# Side-chain changes in a minibinder against a Strongyloidea CHK kinase-like domain-containing protein

Target sequence, possibly one domain of the protein: MAEELVALELTSTMNDELGMKDVFVHGDLWSTNMLWRKTASGRTQLGGIVDYQMSHFGCAAVDLCRAFISTMSGKDRRENWERLVEEFHGYLIEYCKEELPFTIEQVKESYRRLFPISGLLLLEAFGPIAKNVENVPETKMSAISYITRQVGKEAFQ

Starting 65-residue binder: SSFILKVIIAMSVLAPKAKKGDKPKLIKAFKNASPEKVIKLFEYIIDNPGPEFSPEDIEKILKKS

Computed backbone of the complex, before any changes:
């Protein structure tokens, strides 16, 4: 689709422009590709991530934007995205030990550039799904409906 | 909240350890793996910060338990 091609071209050049190294990216990390299960104690735990057909090496912000858009309210995301990206980068320092693939400033900037594009792609993907709800689990429908409303409000500001 | 971030971190850590020739092989391994095995790999990476992971070790975890 044209919107997907624009997103791929933007991310394929963005790392070079910002000085970021490529990382492994799921490429389609929306809440509809996250499967959650409840443990015996009643806690909700991630049970699976599916549909790796878009996986590639590229910009980490692709997965961050899509995960935040699809799993958080617009208010929560607006209030917390910067802190969450800082938390992400802090863990990345711990795991990489040596030269990092990007600085905190670089990943924040890539997030800012990609967020409007991710929101538009989400609206295109989830609009038809929301109209055709057969065979979609209730938890995915709640997330899709909520996210569609929030992305519509925020992506066009 | 932090668990999803750790999953993305685990994926990000794979790239510094991957050789140029290994990237298509890793992508293929993820495409063929069961979702449960992928989650076990990410849990292992999250629980074992610091140690290096070879691409061969990652492929073994994804193909076999």
């Amino acid at each position: 689709m044209a919107e997907e091609l624009v997103a791929l071209e933007l991310t394929s050049t963005m790392n070079d422009e910002l000085g970021m190294k490529d990382v492994f990216v799921h490429g389609d990390l929306w809440s509809t590709n996250m499967l959650w299960r409840k443990t015996a104690s009643g806690r909700t735990q991630l049970g699976g991530i599916v549909d790796y057909q878009m996986s590639h090496f590229g910009c980490a912000a692709v997965d961050l934007c899509r995960a935040f858009i699809s799993t958080m309210s617009g208010k929560d995301r607006r209030e917390n995205w910067e802190r969450l990206v800082e938390e992400f980068h802090g863990y990345l320092i711990e795991y990489c030990k040596e030269e990092l693939p990007f600085t905190i400033e670089q990943v924040k900037e890539s997030y800012r550039r990609l967020f409007p594009i991710s929101g538009l792609l989400l609206l295109e993907a989830f609009g038809p799904i929301a109209k055709n709800v057969e065979n979609v689990p209730e938890t995915k429908m709640s997330a899709i409906s909520y996210i569609t409303r929030q992305v519509g409000k925020e992506a066009f500001q | 909240s932090s668990f999803i971030l750790k999953v993305i971190i685990a994926m990000s850590v794979l790239a510094p350890k991957a050789k140029k020739g290994d990237k298509p092989k890793l992508i293929k391994a993820f495409k063929n793996a069961s979702p449960e095995k992928v989650i076990k790999l990410f849990e292992y990476i999250i629980d074992n910060p610091g140690p290096e992971f070879s691409p061969e070790d990652i492929e073994k975890i994804l193909k076999k338990s």

The target site was largely hydrophobic. Binder helix 1 lay against target residues including F24, W36, F88 and Y91, helix 2 met Y52 and F57, and helix 3 reached Y95 and the strand around I49. All structures and binding effects here were computed, not measured. Each mutant was made from, and compared with, the best design so far, called the template.

## 1. F3E

Binder F3, early in helix 1, rested against target L46. The F3E mutant was predicted to bind more tightly than the template and replaced it. Glutamate kept that contact, added target Q45 and hydrogen-bonded to the backbone of target L46. That bond may have anchored the helix end.

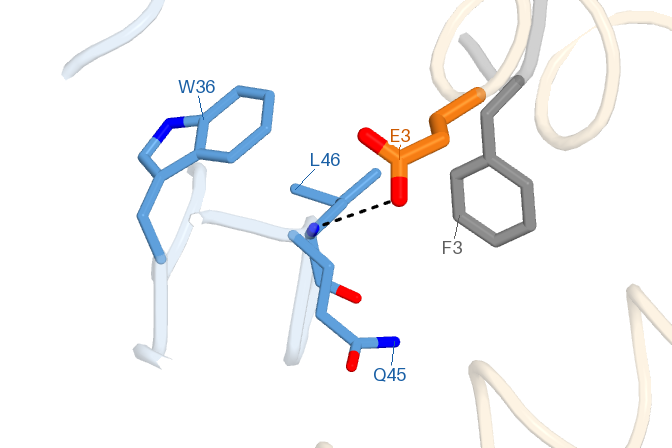
F3E near target W36, Q45 and L46, with the old side chain gray, the new one orange and target residues blue. Each close-up shows one of several predicted models, with close polar atoms joined by dashes; a bond that most other predictions lack is treated as absent in the text.

## 2. E36R

Binder E36 in helix 3 grazed target R37 and G47. E36R gave a comparable predicted hit, so the template stayed. Arginine found no lasting partner, suggesting that this peripheral charge mattered little.

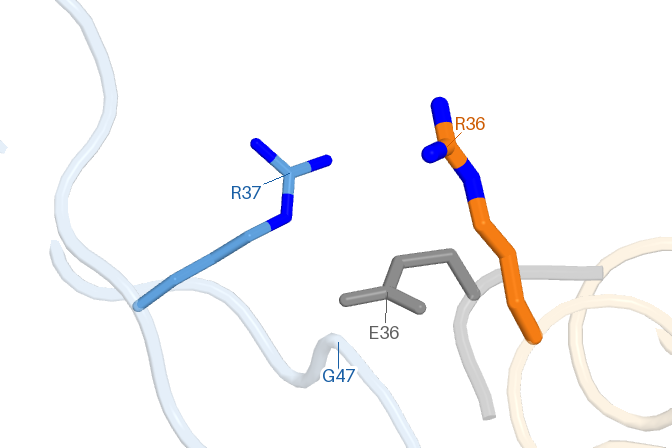
E36R beside target R37 and G47.

## 3. A18G, K19A, I27Q

In the binder, loop residue A18 touched target F57, K19 had no steady partner, and I27 in helix 2 met target S55. With these changes, the binder ended up weaker in the prediction. Q27 hydrogen-bonded to target Q53 and S55, but G18 lost F57, which A19 only brushed. The new bonds may not have repaid lost packing and a more flexible loop.

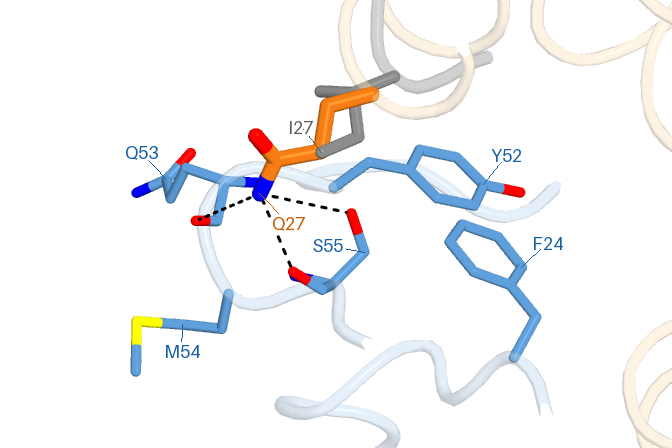
I27Q with target F24, Q53 and S55.

## 4. K23R, L26F, I46L

In binder helix 2, K23 lay against target F57 and L26 had no stable contact; in helix 3, I46 touched target Y95 and made a backbone hydrogen bond to it. The mutant showed a computed gain in affinity and became the template. Binder R23 and L46 kept the same partners, without the hydrogen bond, while F26 stayed off the target. The contacts did not explain the gain.

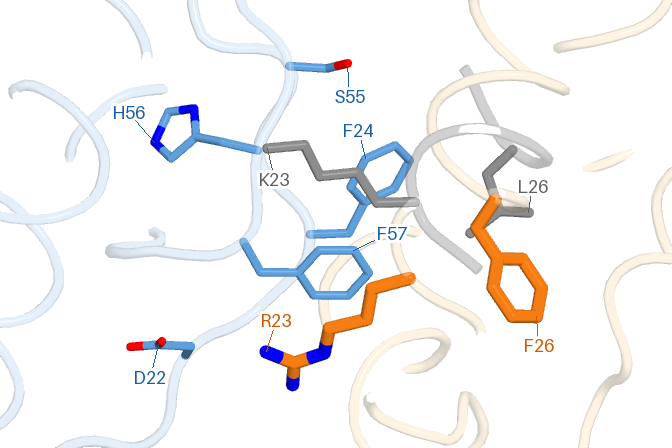
K23R and L26F near target F24 and F57.

## 5. F30N, P35Y

Binder F30 in helix 2 met target F24 and Y52, and P35 in helix 3 sat on target L35, G48 and V50. This pair was a large loss for predicted binding. The mutant could not be placed reliably on the target. Asparagine may have removed aromatic packing, or tyrosine may have crowded the strand.

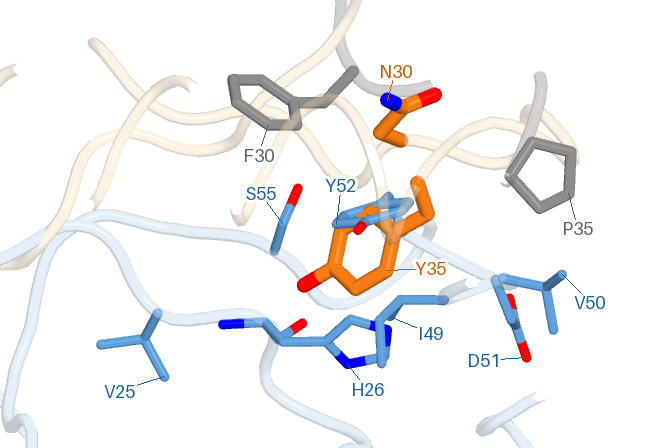
P35Y and F30N, laid onto the earlier design's pose, near target I49, V50 and Y52.

## 6. I9V, G50D

Binder I9 in helix 1 nestled among target F88, Y91, L92 and Y95, while loop residue G50 had no regular partner. The modelled complex was tighter, and both changes were carried forward. V9 kept those neighbours, D50 stayed free, and binder S2, I4 and L5 gained contacts. Smaller valine perhaps let the helix settle, though its effect was not separated from that of G50D.

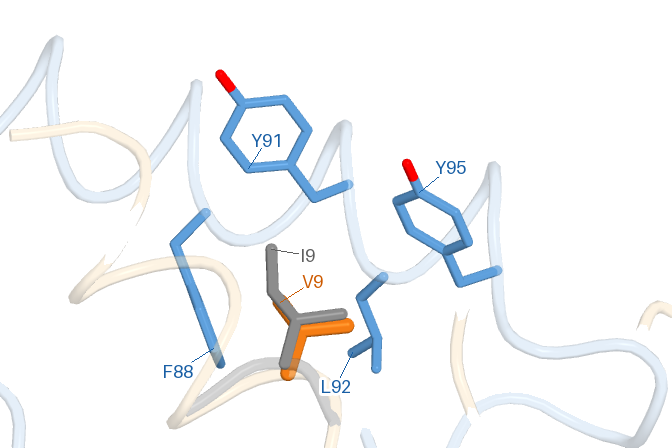
I9V among target F88, Y91, L92 and Y95.

## 7. I39T

Binder I39 in helix 3 covered target L46, G48 and I49. I39T gave a weaker predicted hit than the template. Threonine only skimmed target G47 and G48, and was probably too short and polar for this hydrophobic patch.

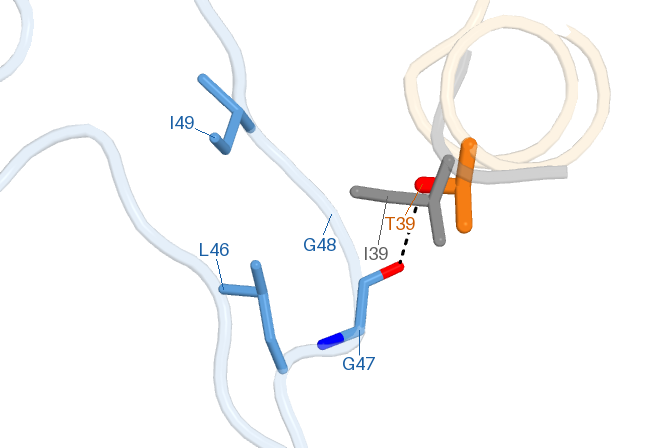
I39T against target L46, G47, G48 and I49.

## 8. G21D, L46F

Binder G21 in helix 2 made no lasting contact, and binder L46 leaned on target Y95. With both swapped, the binder was expected to be far weaker. F46 still met that tyrosine and D21 remained unengaged, leaving the loss largely unexplained. The bulkier ring or the loss of glycine might have strained the binder's fold.

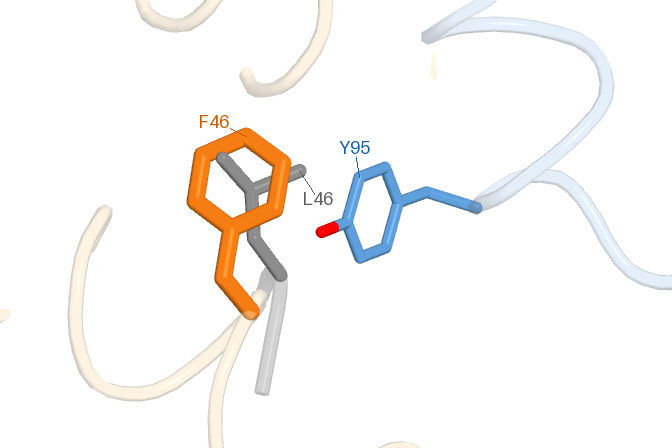
Binder L46F beside target Y95.

## 9. I4E, L5Y, E36I

In binder helix 1, I4 touched target M34, W36 and L46, and L5 touched target F68, E87, F88 and Y91. Binder E36 formed a salt bridge with target R37 in this template. The mutant showed a large computed loss in affinity. E4 lost target L46, Y5 added target L84, and the salt bridge disappeared. Placing a charge among hydrophobic residues was one plausible cause.

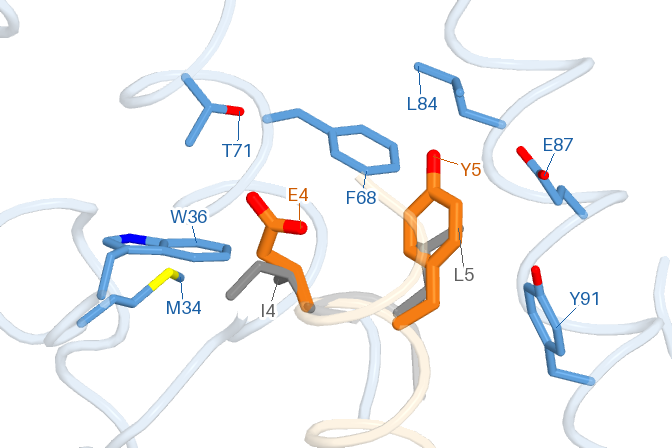
L5Y and I4E with target M34, W36, F68 and Y91.

## 10. S1A, V7I

The binder's terminal S1 brushed target W36, and V7 in helix 1 rested on target I49. The changes amounted to a loss for predicted binding. I7 kept the same partner, A1 had none, and binder I4 lost target L46. Extra bulk at position 7 or the missing serine could have been responsible.

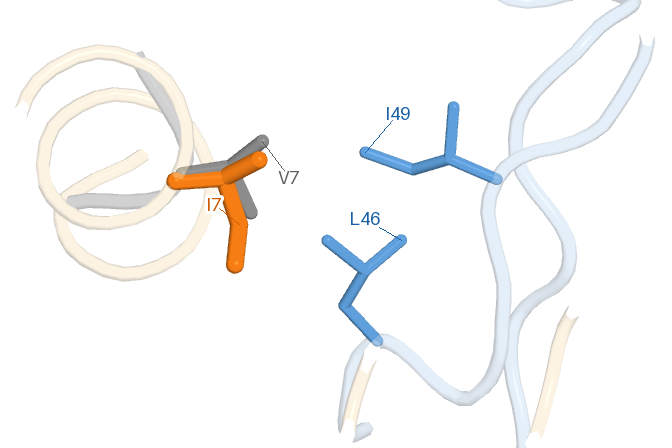
V7I near target L46 and I49.

## 11. I8V

Binder I8 in helix 1 contacted target L29, D63, L64 and F88. The I8V complex was modelled as about as tight as the template's, and the change was not kept. Valine lost target L29 but held the rest, which apparently sufficed.

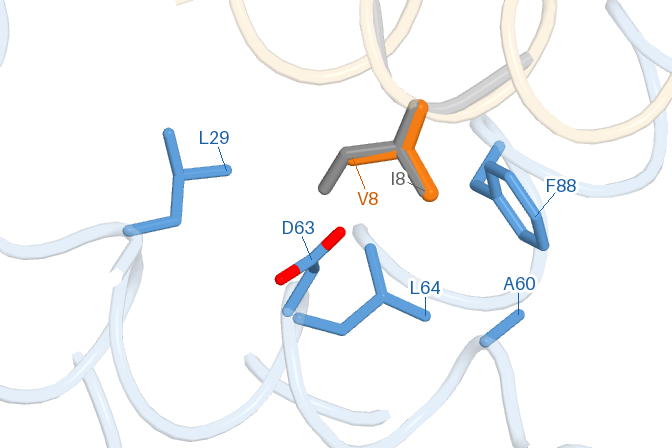
I8V among target L29, D63, L64 and F88.

## 12. L46I, P49V

Binder L46 lay on target Y95, and P49 in the following loop grazed target K97. This mutant was a far weaker hit in the prediction. I46 retained target Y95, and V49 met both Y95 and K97, so the contacts offered no explanation. Isoleucine had occupied position 46 in earlier templates, so proline may have mattered for loop shape.

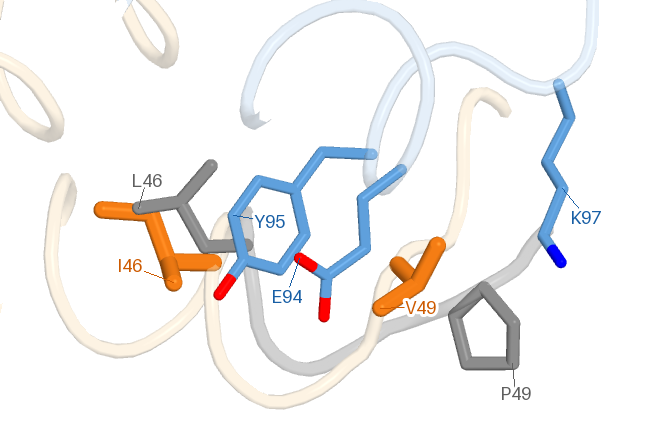
Binder P49V and L46I near target Y95 and K97.

## 13. I27T, F30M

In binder helix 2, I27 now touched target F57, while F30 met target F24 and Y52. The swaps left the binder with weaker predicted binding. M30 kept both partners, but T27 made only glancing contacts. Both changes plausibly reduced the hydrophobic cover over the target's aromatic rings.

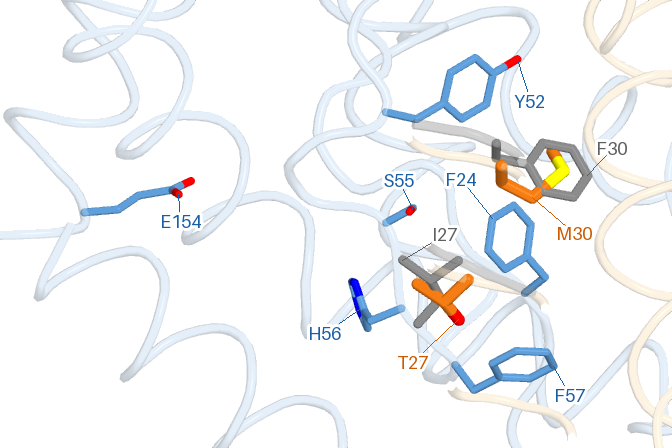
I27T and F30M with target F24, Y52 and F57.

## 14. P16L, F26M, L46H

Binder P16, late in helix 1, skimmed target E98; binder F26 had no steady partner, and binder L46 touched target Y95. Computed affinity was essentially unchanged, and the template stayed. L16 reached target P101, M26 met target F24 and F57, and H46 hydrogen-bonded to target Y95. The added contacts may have been worth little, or gains and costs may have cancelled.

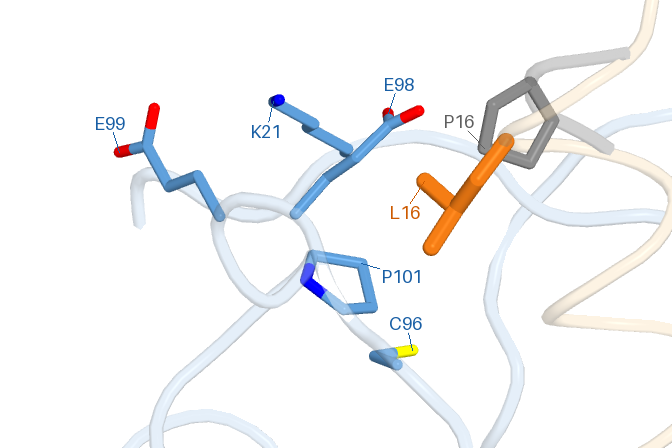
P16L near target C96, E98 and P101.

## 15. M11R

Binder M11 in helix 1 lay along target F24, V25 and H26. M11R came out as a loss for predicted binding. Arginine formed a salt bridge with target D63 and a hydrogen bond to the F24 backbone, but lost V25. Stripping water from its charge probably cost more than those bonds returned.

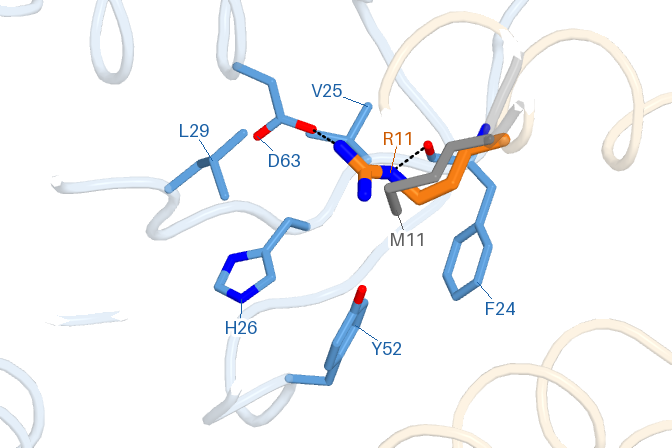
M11R with target F24, V25, H26 and D63.

## 16. P16A

Binder P16 made only faint contact with target E98. The P16A mutant was predicted to bind more tightly and became the template. Alanine lightly touched target C96 and E98, and binder K17 now rested against E98. Alanine suits a helix better than proline and may have helped position its neighbour.

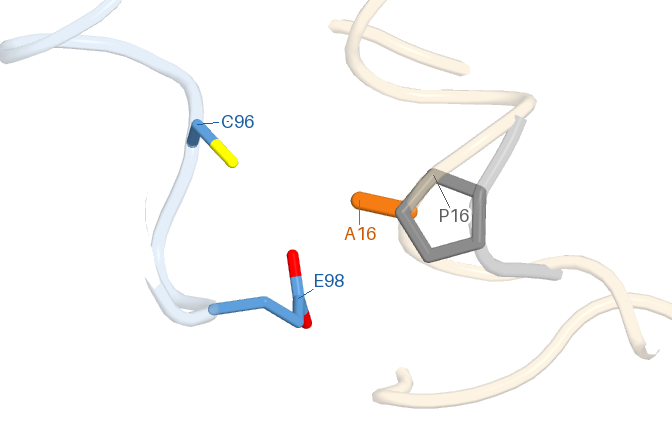
P16A beside target C96 and E98.

## 17. K6L

Binder K6 in helix 1 leaned on target Y91. K6L gave a predicted hit comparable to the template and was not adopted. Leucine touched target Y95 as well, but lysine's aliphatic stem may already have supplied the useful packing.

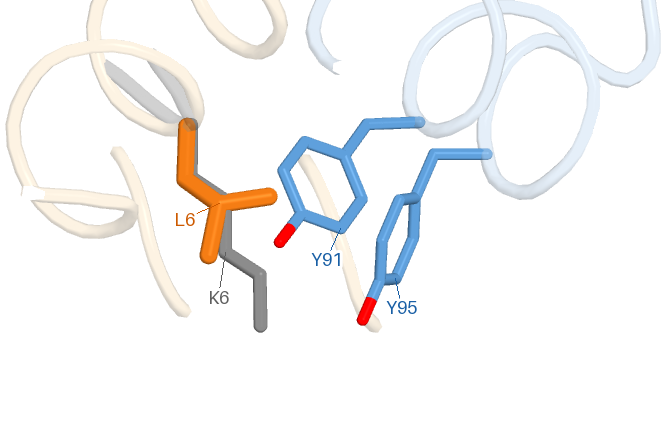
K6L against target Y91 and Y95.

## The final design and what the predictions favored

The best design was mutant 16, carrying F3E, I9V, P16A, K23R, L26F, I46L and G50D. It was predicted to bind far better than the starting binder, with a confidently modelled interface.

Final sequence: SSEILKVIVAMSVLAAKAKKGDRPKFIKAFKNASPEKVIKLFEYILDNPDPEFSPEDIEKILKKS

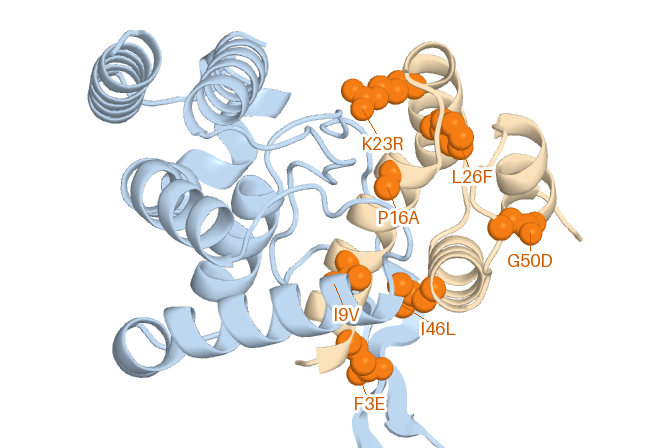
The final complex, with the target pale blue, the binder pale orange and side chains that differ from the start as orange spheres.

The predictions favored a hydrophobic face on binder helix 1, built from I4, L5, V7, I8, V9 and M11, with valine tolerated at position 8 and leucine at 6. At the ends of that helix, they preferred a hydrogen-bonding glutamate at 3 and alanine over proline at 16. The best models also kept binder I27, F30 and L46 against target aromatic rings, and binder P35 and I39 against the target strand.

The predictions disfavored arginine at binder position 11 and threonine at 39. Less certainly, because the changes came in groups, they argued against polar side chains at 4, 27 and 30, extra bulk at 5, 7, 35 and 46, and replacing G21 or P49. Overall, they favored snug nonpolar packing over new polar bonds made at its expense.